# Nanobody substitutions at the surface of an archaeal chorismate mutase

A proline closed the target chain, at the tip of a loop that lay near a stretch of helical surface. The target was a chorismate mutase from Archaea, possibly a single domain of the protein, and the binder was a 114-residue nanobody (VHH). All structures and outcomes below were computed, and none was confirmed by experiment.

Target sequence: MPLKEVRARIENLDNKILELIEQRTGLSKEVLDAKKASGLPINDVEQNKVVLDRVTNAATERGLDGESVRRVFEILIKMNIERQHELSGEGNLP

Starting nanobody: QVQLVETGGGLVQPGGSLRLSCTASGFGVNLFRMTWYRQAPGKQRELVAVISSSGGKTNYTDSVRGRFTISRDNTKNMVYLQMNSLKPEDTAVYYCNVFGSDSWGQGTQVTVSS

Backbone model:
């Protein structure tokens, strides 16, 4: 397979990844609303641990480097946490 | 088990310095804005300092600005509070926490007295 064709396939995958990131980040409003309705804080440390452990294990099962995938999801979670702060009027440090 | 443990408190004379440490276990601090709070006897717990998840931004309550420095080392899973030019009114139990959390550890006692 020519390098140009391989690169085109990677670009297509990158676009799909961006679409999923957008969808995942778009749920920050729904997560914030659910937390407010349940009296939970924005920073749910226990739930974030559950998510990270799950994705690490799933990555390992798929033959991926679990720690690399964990770091990707840490970034995604950080983005969602900061979005929830912005939506709650806490975009700046108090 | 999710846990934050504060250390480094003690008795110090006015004008002295202390460095507080906060060690996290069971989760990574790198995801969160981290805070130091303090509570003097008979008073409400008050925010002292806050640091962004990356460490690039900080803020402080006015009474400590210029004297205290919050920092973090995400690779060691630690948060710090350097306290300089200490005053008797800084006497309190100091708590480290994740920003927005209502779950508190034991804290570390700082006593500033001649």
């Amino acid at each position: 397979m020519p390098l140009k064709e391989v690169r085109a396939r990677i670009e297509n995958l990158d676009n799909k990844i961006l679409e999923l990131i957008e969808q995942r980040t778009g749920l920050s409003k729904e997560v914030l609303d659910a937390k407010k309705a349940s009296g939970l804080p924005i920073n749910d440390v226990e739930q974030n641990k559950v998510v990270l452990d799950r994705v690490t294990n799933a990555a390992t099962e798929r033959g991926l480097d679990g720690e690399s995938v964990r770091r990707v999801f840490e970034i995604l979670i950080k983005m969602n946490i900061e979005r929830q702060h912005e939506l709650s009027g806490e975009g700046n440090l108090p | 088990q999710v846990q934050l443990v504060e250390t480094g408190g003690g008795l110090v004379q006015p004008g002295g310095s202390l460095r507080l440490s906060c060690t996290a276990s069971g989760f990574g601090v790198n995801l969160f804005r981290m805070t130091w709070y303090r509570q003097a006897p008979g008073k409400q717990r008050e925010l002292v300092a806050v640091i962004s998840s990356s460490g690039g931004k900080t803020n402080y309550t006015d009474s400590v600005r210029g004297r205290f420095t919050i920092s973090r080392d995400n690779t060691k899973n630690m948060v710090y509070l350097q306290m300089n030019s200490l005053k008797p009114e800084d006497t309190a139990v100091y708590y480290c926490n994740v920003f927005g959390s209502d779950s508190w550890g034991q804290g570390t006692q700082v006593t500033v007295s001649s």

Residues were numbered sequentially along each chain, without an antibody numbering scheme. Every substitution was in the nanobody, and each mutant was built on and compared with the running best, initially the starting design.

## CDR2 and CDR3

K57→V was, in summary, a predicted setback. It replaced a long, charged CDR2 side chain with a short, branched hydrophobic one. Neither the starting design nor the mutant could be placed reliably on the target, so no contacts explained the difference.

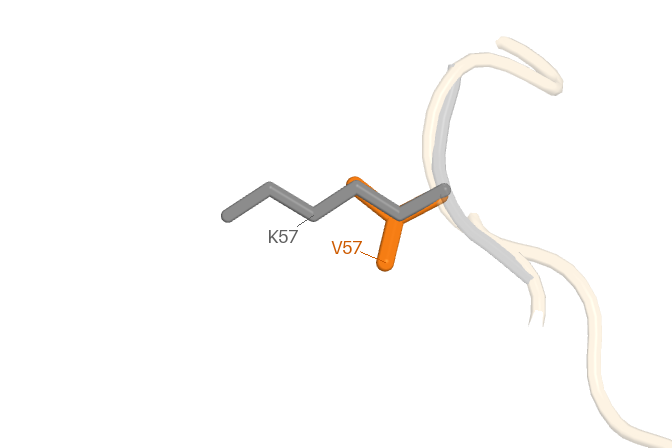
K57→V with the earlier binder overlaid on the new pose, the old side chain gray and the new one orange; target residues, blue in the close-ups, were too distant to be drawn here. In every panel, a dashed line is a polar contact in that particular model; the text goes by what most predictions agree on, which may be fewer bonds.

The K57→F/F99→W mutant probably bound worse, according to the prediction. It put an aromatic ring in CDR2 and enlarged one in CDR3. The binding mode stayed uncertain, and the effect could not be assigned to either substitution.

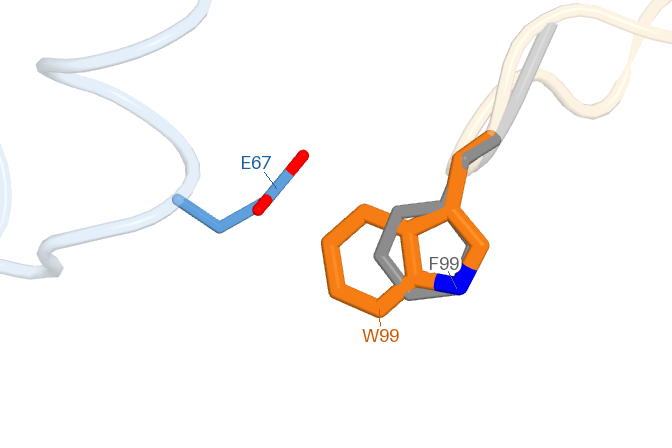
F99→W with target E67, the earlier binder overlaid on the new pose.

Following S53→G, the target was expected to be bound less well than by the running best. Glycine removed a hydroxyl from CDR2 and allowed more backbone freedom, but without a dependable pose the cause remained open.

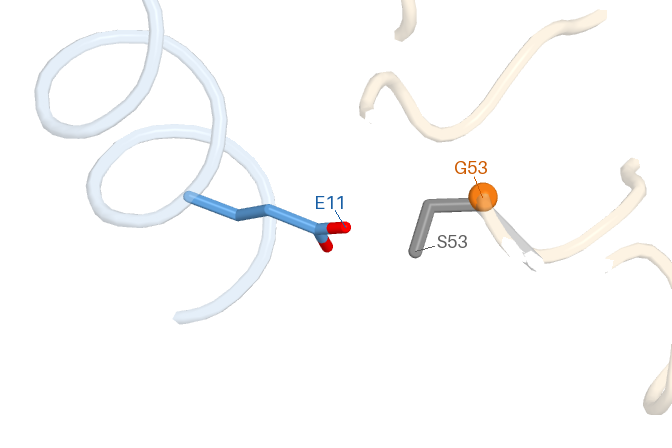
S53→G with target E11, the earlier binder overlaid on the new pose.

For V50→D, the computed result was a setback. A negative charge replaced a small hydrophobic side chain at the start of CDR2. Again there were no reliable contacts to compare, and the starting design remained the running best.

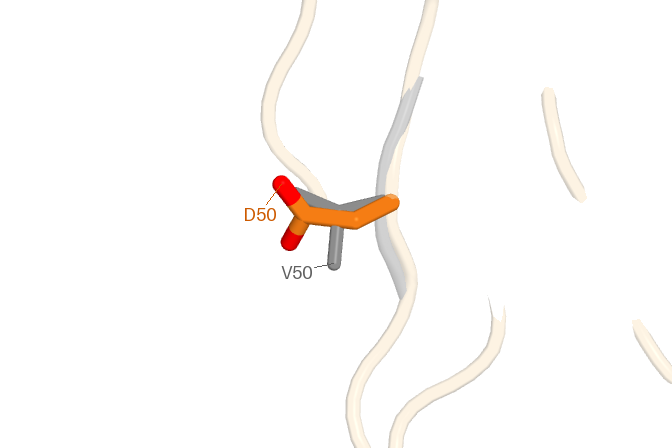
V50→D with the earlier binder overlaid on the new pose and no target residue near enough to be drawn.

## CDR1 and the target helices

The F32→Y mutant was predicted to bind far better and became the running best. The nanobody now had a defined pose, in which Y32 of CDR1 lay against target N43, V45 and I81 and hydrogen-bonded to target N48. Tyrosine differs from phenylalanine only by a hydroxyl, so the likely explanation was that the ring covered the hydrophobic side chains while the hydroxyl fixed its position through a polar partner.

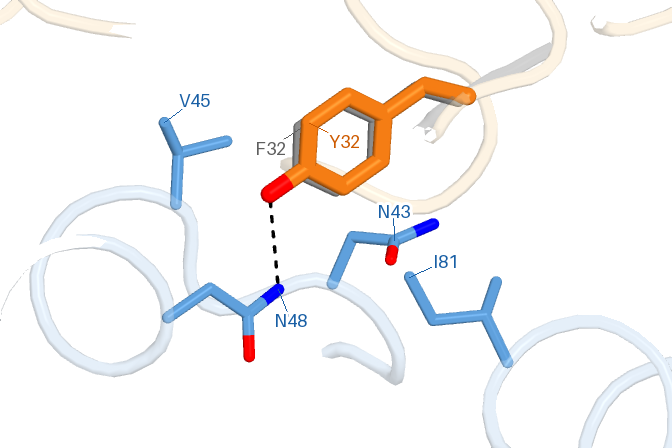
F32→Y with target N43, V45, N48 and I81.

After L31→M/G100→N, the target was expected to be bound better, and both substitutions were carried forward. In CDR1, L31 had rested on target E74 and I77; the longer, more flexible methionine kept these contacts and also reached target N48 and L52. In CDR3, G100 had formed backbone hydrogen bonds with target I42 and N43. Asparagine kept the backbone pairing with N43, packed against I42, and hydrogen-bonded to the I42 backbone and to target E90. Elsewhere, nanobody S53 gained a hydrogen bond to target K78, and nanobody S101 one to the backbone of target N43. Both substitutions plausibly helped, but their shares could not be separated.

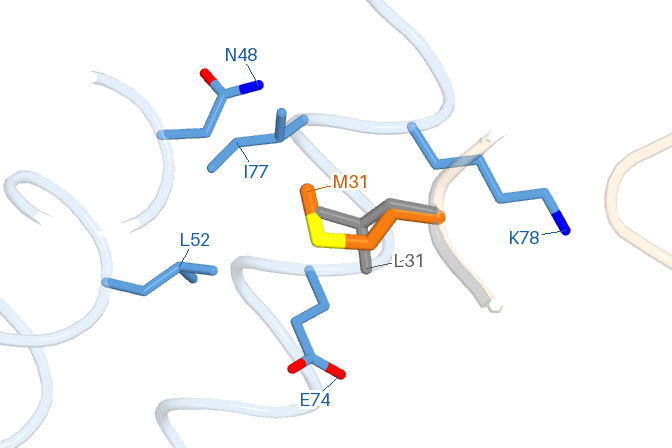
L31→M with target N48, L52, E74, I77 and K78.

Y32→K/V50→Y amounted to a large predicted setback. The mutant had no reliable pose, whereas in the running best Y32 had sat among target N43, V45, N48 and I81, and nanobody V50 had packed against target L93 and P94. Lysine would put a charge where the ring had covered hydrophobic surface, and tyrosine might crowd the target's tail. Either could have been responsible.

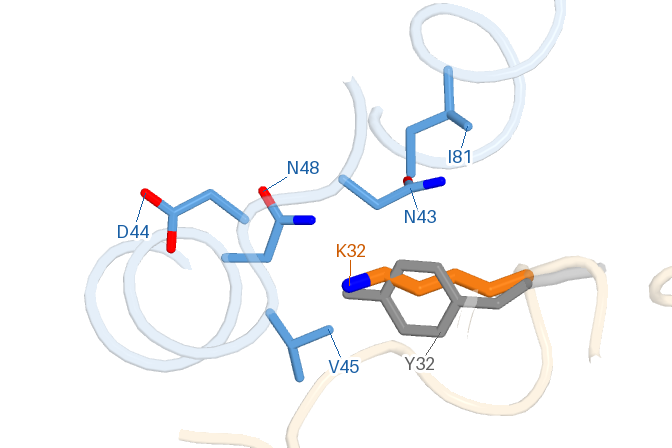
Y32→K with target N43, D44, V45, N48 and I81, the mutant overlaid on the earlier pose.

The Y32→W/S103→F mutant probably bound far worse, as modelled, and it too lacked a defined pose. Tryptophan kept an aromatic surface at position 32, but it is wider than tyrosine and has no hydroxyl to offer target N48. S103 in CDR3 had only grazed target V45, so the bulk of phenylalanine was a second possible cause.

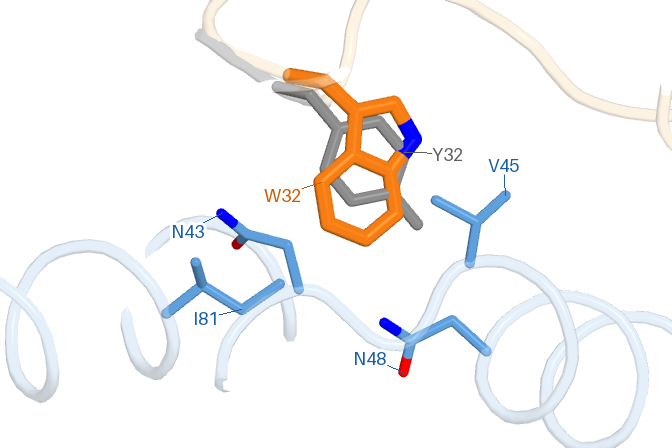
Y32→W with target N43, V45, N48 and I81.

## The target's C-terminal loop and the rim of the site

Following N30→S/F99→Y, the target was predicted to be bound about as well as by the running best, which was kept. N30 in CDR1 had hydrogen-bonded to target E74, whereas the shorter serine merely brushed target K78. In CDR3, Y99 preserved the phenylalanine's backbone hydrogen bond to target N43 and its packing against target H85, E90 and P94, and added a hydrogen bond to E90. The loss and the gain may have cancelled, or both may have mattered little.

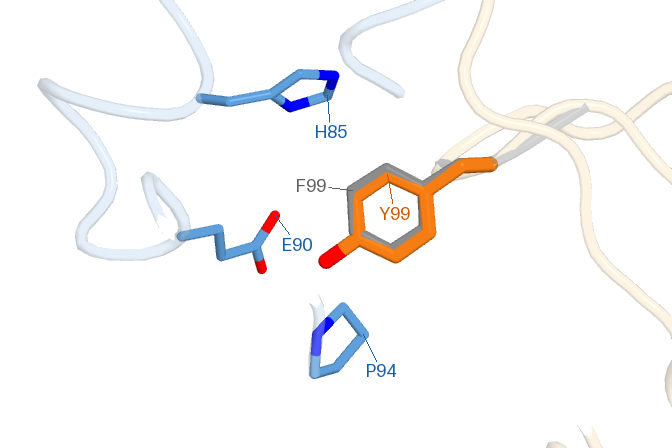
F99→Y with target H85, E90 and P94.

V50→I/D102→N was a neutral change in the prediction and was not retained. I50 lay against target L93 and P94 as valine had, and N102 in CDR3 rested on target P41 as aspartate had, although framework L47 lost contact with target P94. This suggested that position 50 tolerated a slightly larger aliphatic side chain and that the charge at 102 was dispensable.

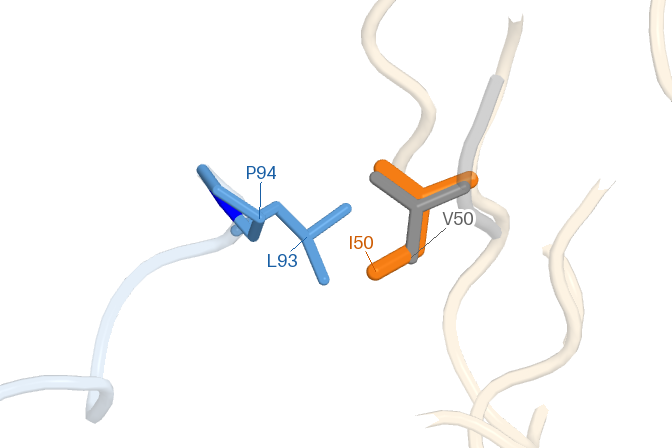
V50→I with target L93 and P94.

The F27→H/I51→N mutant was computed to bind far worse, with no dependable pose. F27 in CDR1 had packed against target V45, for which the more polar histidine would be a poorer partner. I51 in CDR2 had hardly reached target L93, but this position usually faces the nanobody core, so asparagine might instead have unsettled the loop.

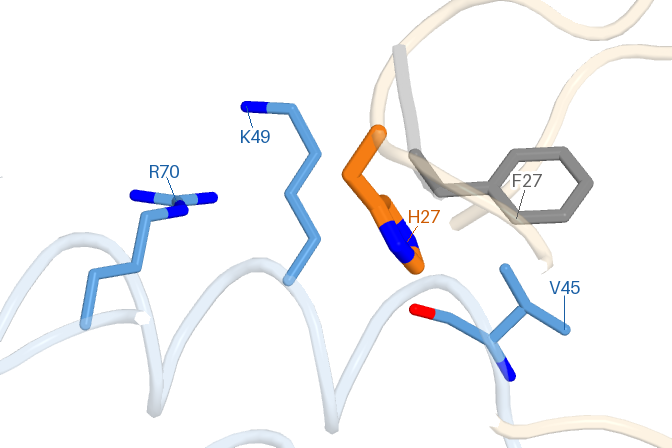
F27→H with target V45, K49 and R70, the mutant overlaid on the earlier pose.

After F27→Y/F99→W, far weaker binding was expected, and the pose was again uncertain. Both positions stayed aromatic but grew. The added hydroxyl may have fitted poorly where F27 had met target V45, or the indole may have been too broad for the space that F99 had occupied against target H85, E90 and P94. Tryptophan at 99 had now appeared in two unfavorable mutants, though never alone.

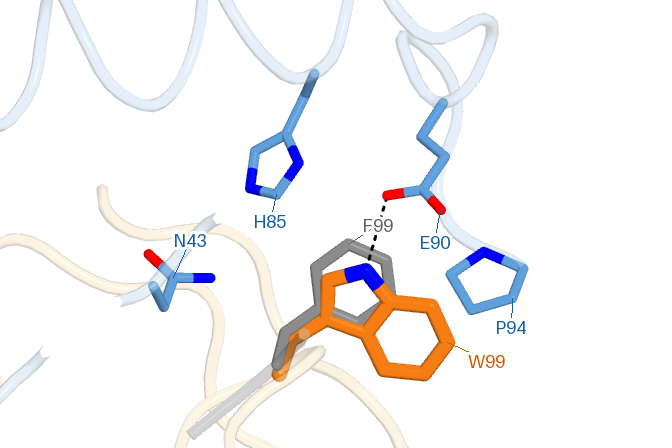
F99→W with target N43, H85, E90 and P94.

For F99→P/S101→G, the prediction was a large setback. P99 kept the backbone hydrogen bond to target N43 but lost the ring's packing against target H85, E90 and P94. S101 had packed on target N43 and hydrogen-bonded to its backbone, whereas glycine made no persistent contact. Hydrogen bonds also disappeared from nanobody R33 to the target E90 backbone, from nanobody S53 to target K78, and from nanobody N100 to the target I42 backbone. These CDR3 side chains thus appeared to support their neighbors' contacts as well as their own.

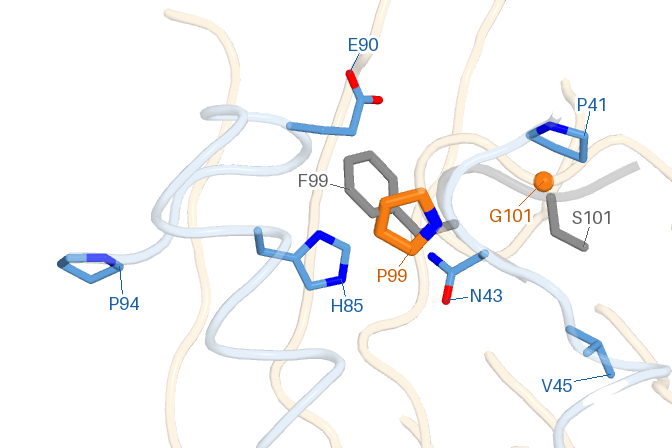
F99→P/S101→G with target P41, N43, V45, H85, E90 and P94.

The G56→D/F99→Y mutant probably bound better, by the prediction, and became the running best with both substitutions. Y99 again kept the contacts of phenylalanine and added a hydrogen bond to target E90, whose carboxylate is a natural acceptor for a hydroxyl. Position 56 in CDR2 had no lasting target contact before or after. Nanobody N59 gained packing against target P94, while nanobody S53 lost its hydrogen bond to target K78. Because F99→Y had been neutral alongside N30→S, the gain might have reflected keeping N30, an indirect effect of D56 on CDR2, or both.

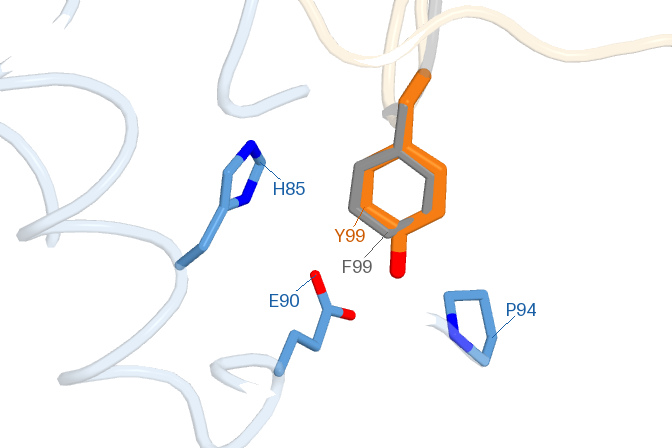
F99→Y with target H85, E90 and P94.

Following V50→Q/T58→N, the target was expected to be bound far less well than by the running best. Q50 still met target L93 but no longer P94, and position 58 in CDR2 only grazed target L93 with either side chain. Nanobody R33 lost its salt bridge with target E82 and its packing against target H85, and nanobody L47 lost contact with target P94. The return of the hydrogen bond from nanobody S53 to target K78 did not compensate. A longer, polar side chain at 50 may have disturbed the seating of the target's hydrophobic tail, although a role for N58 was not excluded.

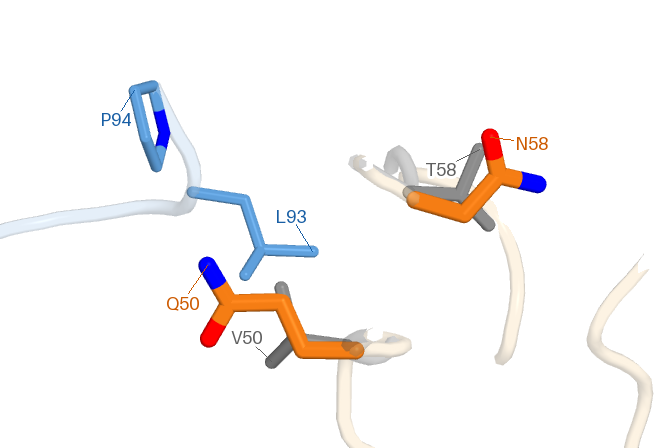
V50→Q/T58→N with target L93 and P94.

## The CDR loops across the site

Y32→G/N100→R was, in summary, a large computed setback that left no reliable pose. Glycine removed both the ring that had covered target V45 and I81 and the hydroxyl available to target N48. Arginine could in principle pair with target E90, but it is much longer than the asparagine that had fitted between that residue and target I42 and N43. Neither loss could be singled out.

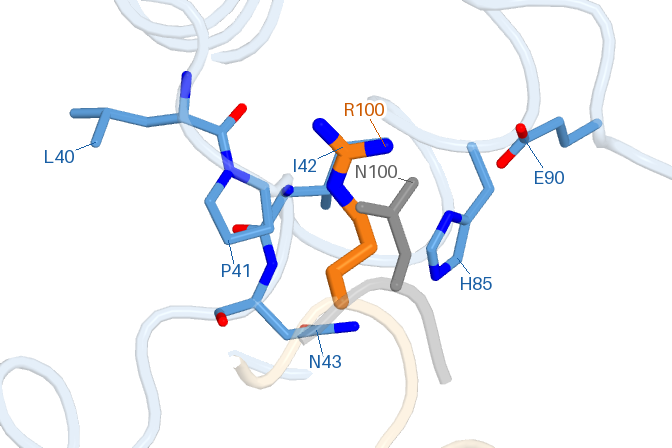
N100→R with target L40, P41, I42, N43, H85 and E90, the mutant overlaid on the earlier pose.

The S53→G mutant, now made on the current running best, was predicted to bind worse. Serine and glycine alike only skimmed target K78, and nanobody Q1 gained a contact with target K49, so the contacts did not account for the decline. Since this substitution had also been unfavorable in the starting design, serine may have helped to hold the shape of CDR2.

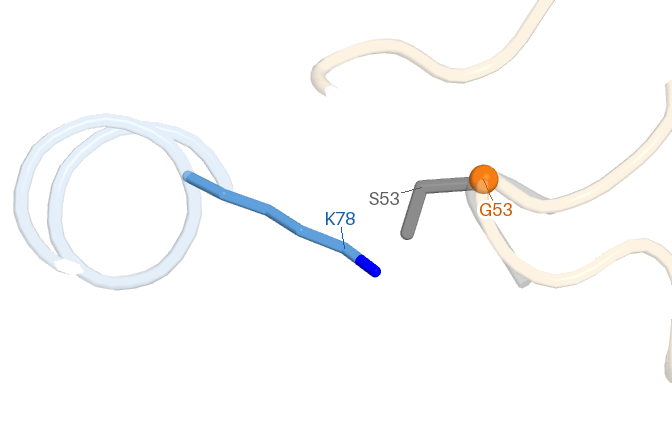
S53→G with target K78.

After F27→L/I51→V, the target was expected to be bound far more weakly, and the mutant could not be placed with confidence. Both side chains remained hydrophobic but shrank. Leucine may have failed to replace the ring against target V45, or valine may have left a gap beneath CDR2, where I51 had made only marginal contact with target L93.

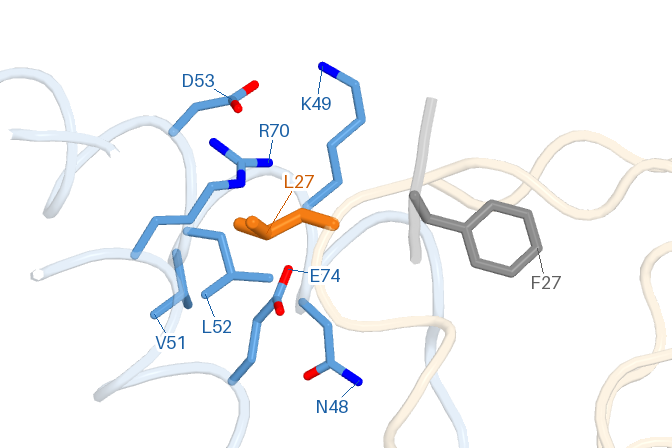
F27→L with target N48, K49, V51, L52, D53, R70 and E74, the mutant overlaid on the earlier pose.

For G26→T/Y99→P, the modelled result was a large setback, with no defined pose. Proline removed the ring that had lain against target H85, E90 and P94, together with its hydrogen bond to E90, and it would also constrain the CDR3 backbone. G26 in CDR1 had scarcely met target K49, but glycine permits backbone angles that threonine disfavors, so either substitution could have contributed.

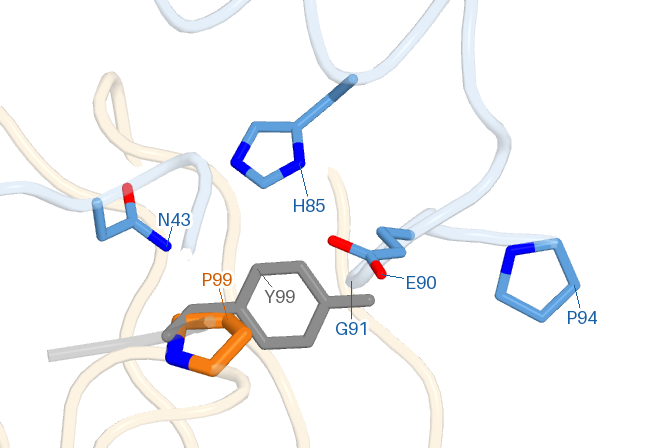
Y99→P with target N43, H85, E90, G91 and P94.

## The complete interface

The overall best design carried L31→M/F32→Y/G56→D/F99→Y/G100→N. It was predicted to bind far better than the starting nanobody, and its modelled interface was moderately confident.

Final nanobody: QVQLVETGGGLVQPGGSLRLSCTASGFGVNMYRMTWYRQAPGKQRELVAVISSSGDKTNYTDSVRGRFTISRDNTKNMVYLQMNSLKPEDTAVYYCNVYNSDSWGQGTQVTVSS

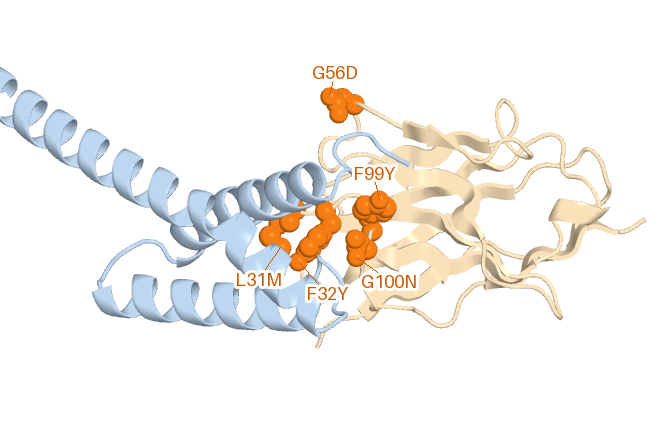
The whole final complex, with the target pale blue, the nanobody pale orange, and the side chains that differed from the start as orange spheres.

On the target helices, the predictions favored tyrosine at nanobody position 32, with a ring against target V45 and I81 and a hydrogen bond to target N48. This was the only gain traced to a single substitution. Nearby, the favored design placed a flexible hydrophobic M31 against target L52 and I77, F27 against target V45, and a polar N30 at target E74.

At the target loops, the predictions favored a compact, polar N100 and S101, which hydrogen-bonded to the backbone of target I42 and N43, and a tyrosine or phenylalanine at 99 against target H85, E90 and P94. Target L93 and P94 were suited by valine or isoleucine at nanobody position 50, with nanobody L47 and N59 also meeting P94 in the final design. Nanobody R33 supplied a positive charge for target E82 and hydrogen bonds to the backbone of target E90 and G91, although it was never itself varied.

The predictions disfavored glycine at nanobody position 53 and aspartate at 50. They also disfavored every mutant that replaced Y32 or F27, shortened I51, put proline or tryptophan at 99, or put glutamine or tyrosine at 50, though these substitutions were only seen in pairs. Overall, the modelled site favored closely sized hydrophobic side chains, with hydroxyls and amides where the target offered a hydrogen-bonding partner.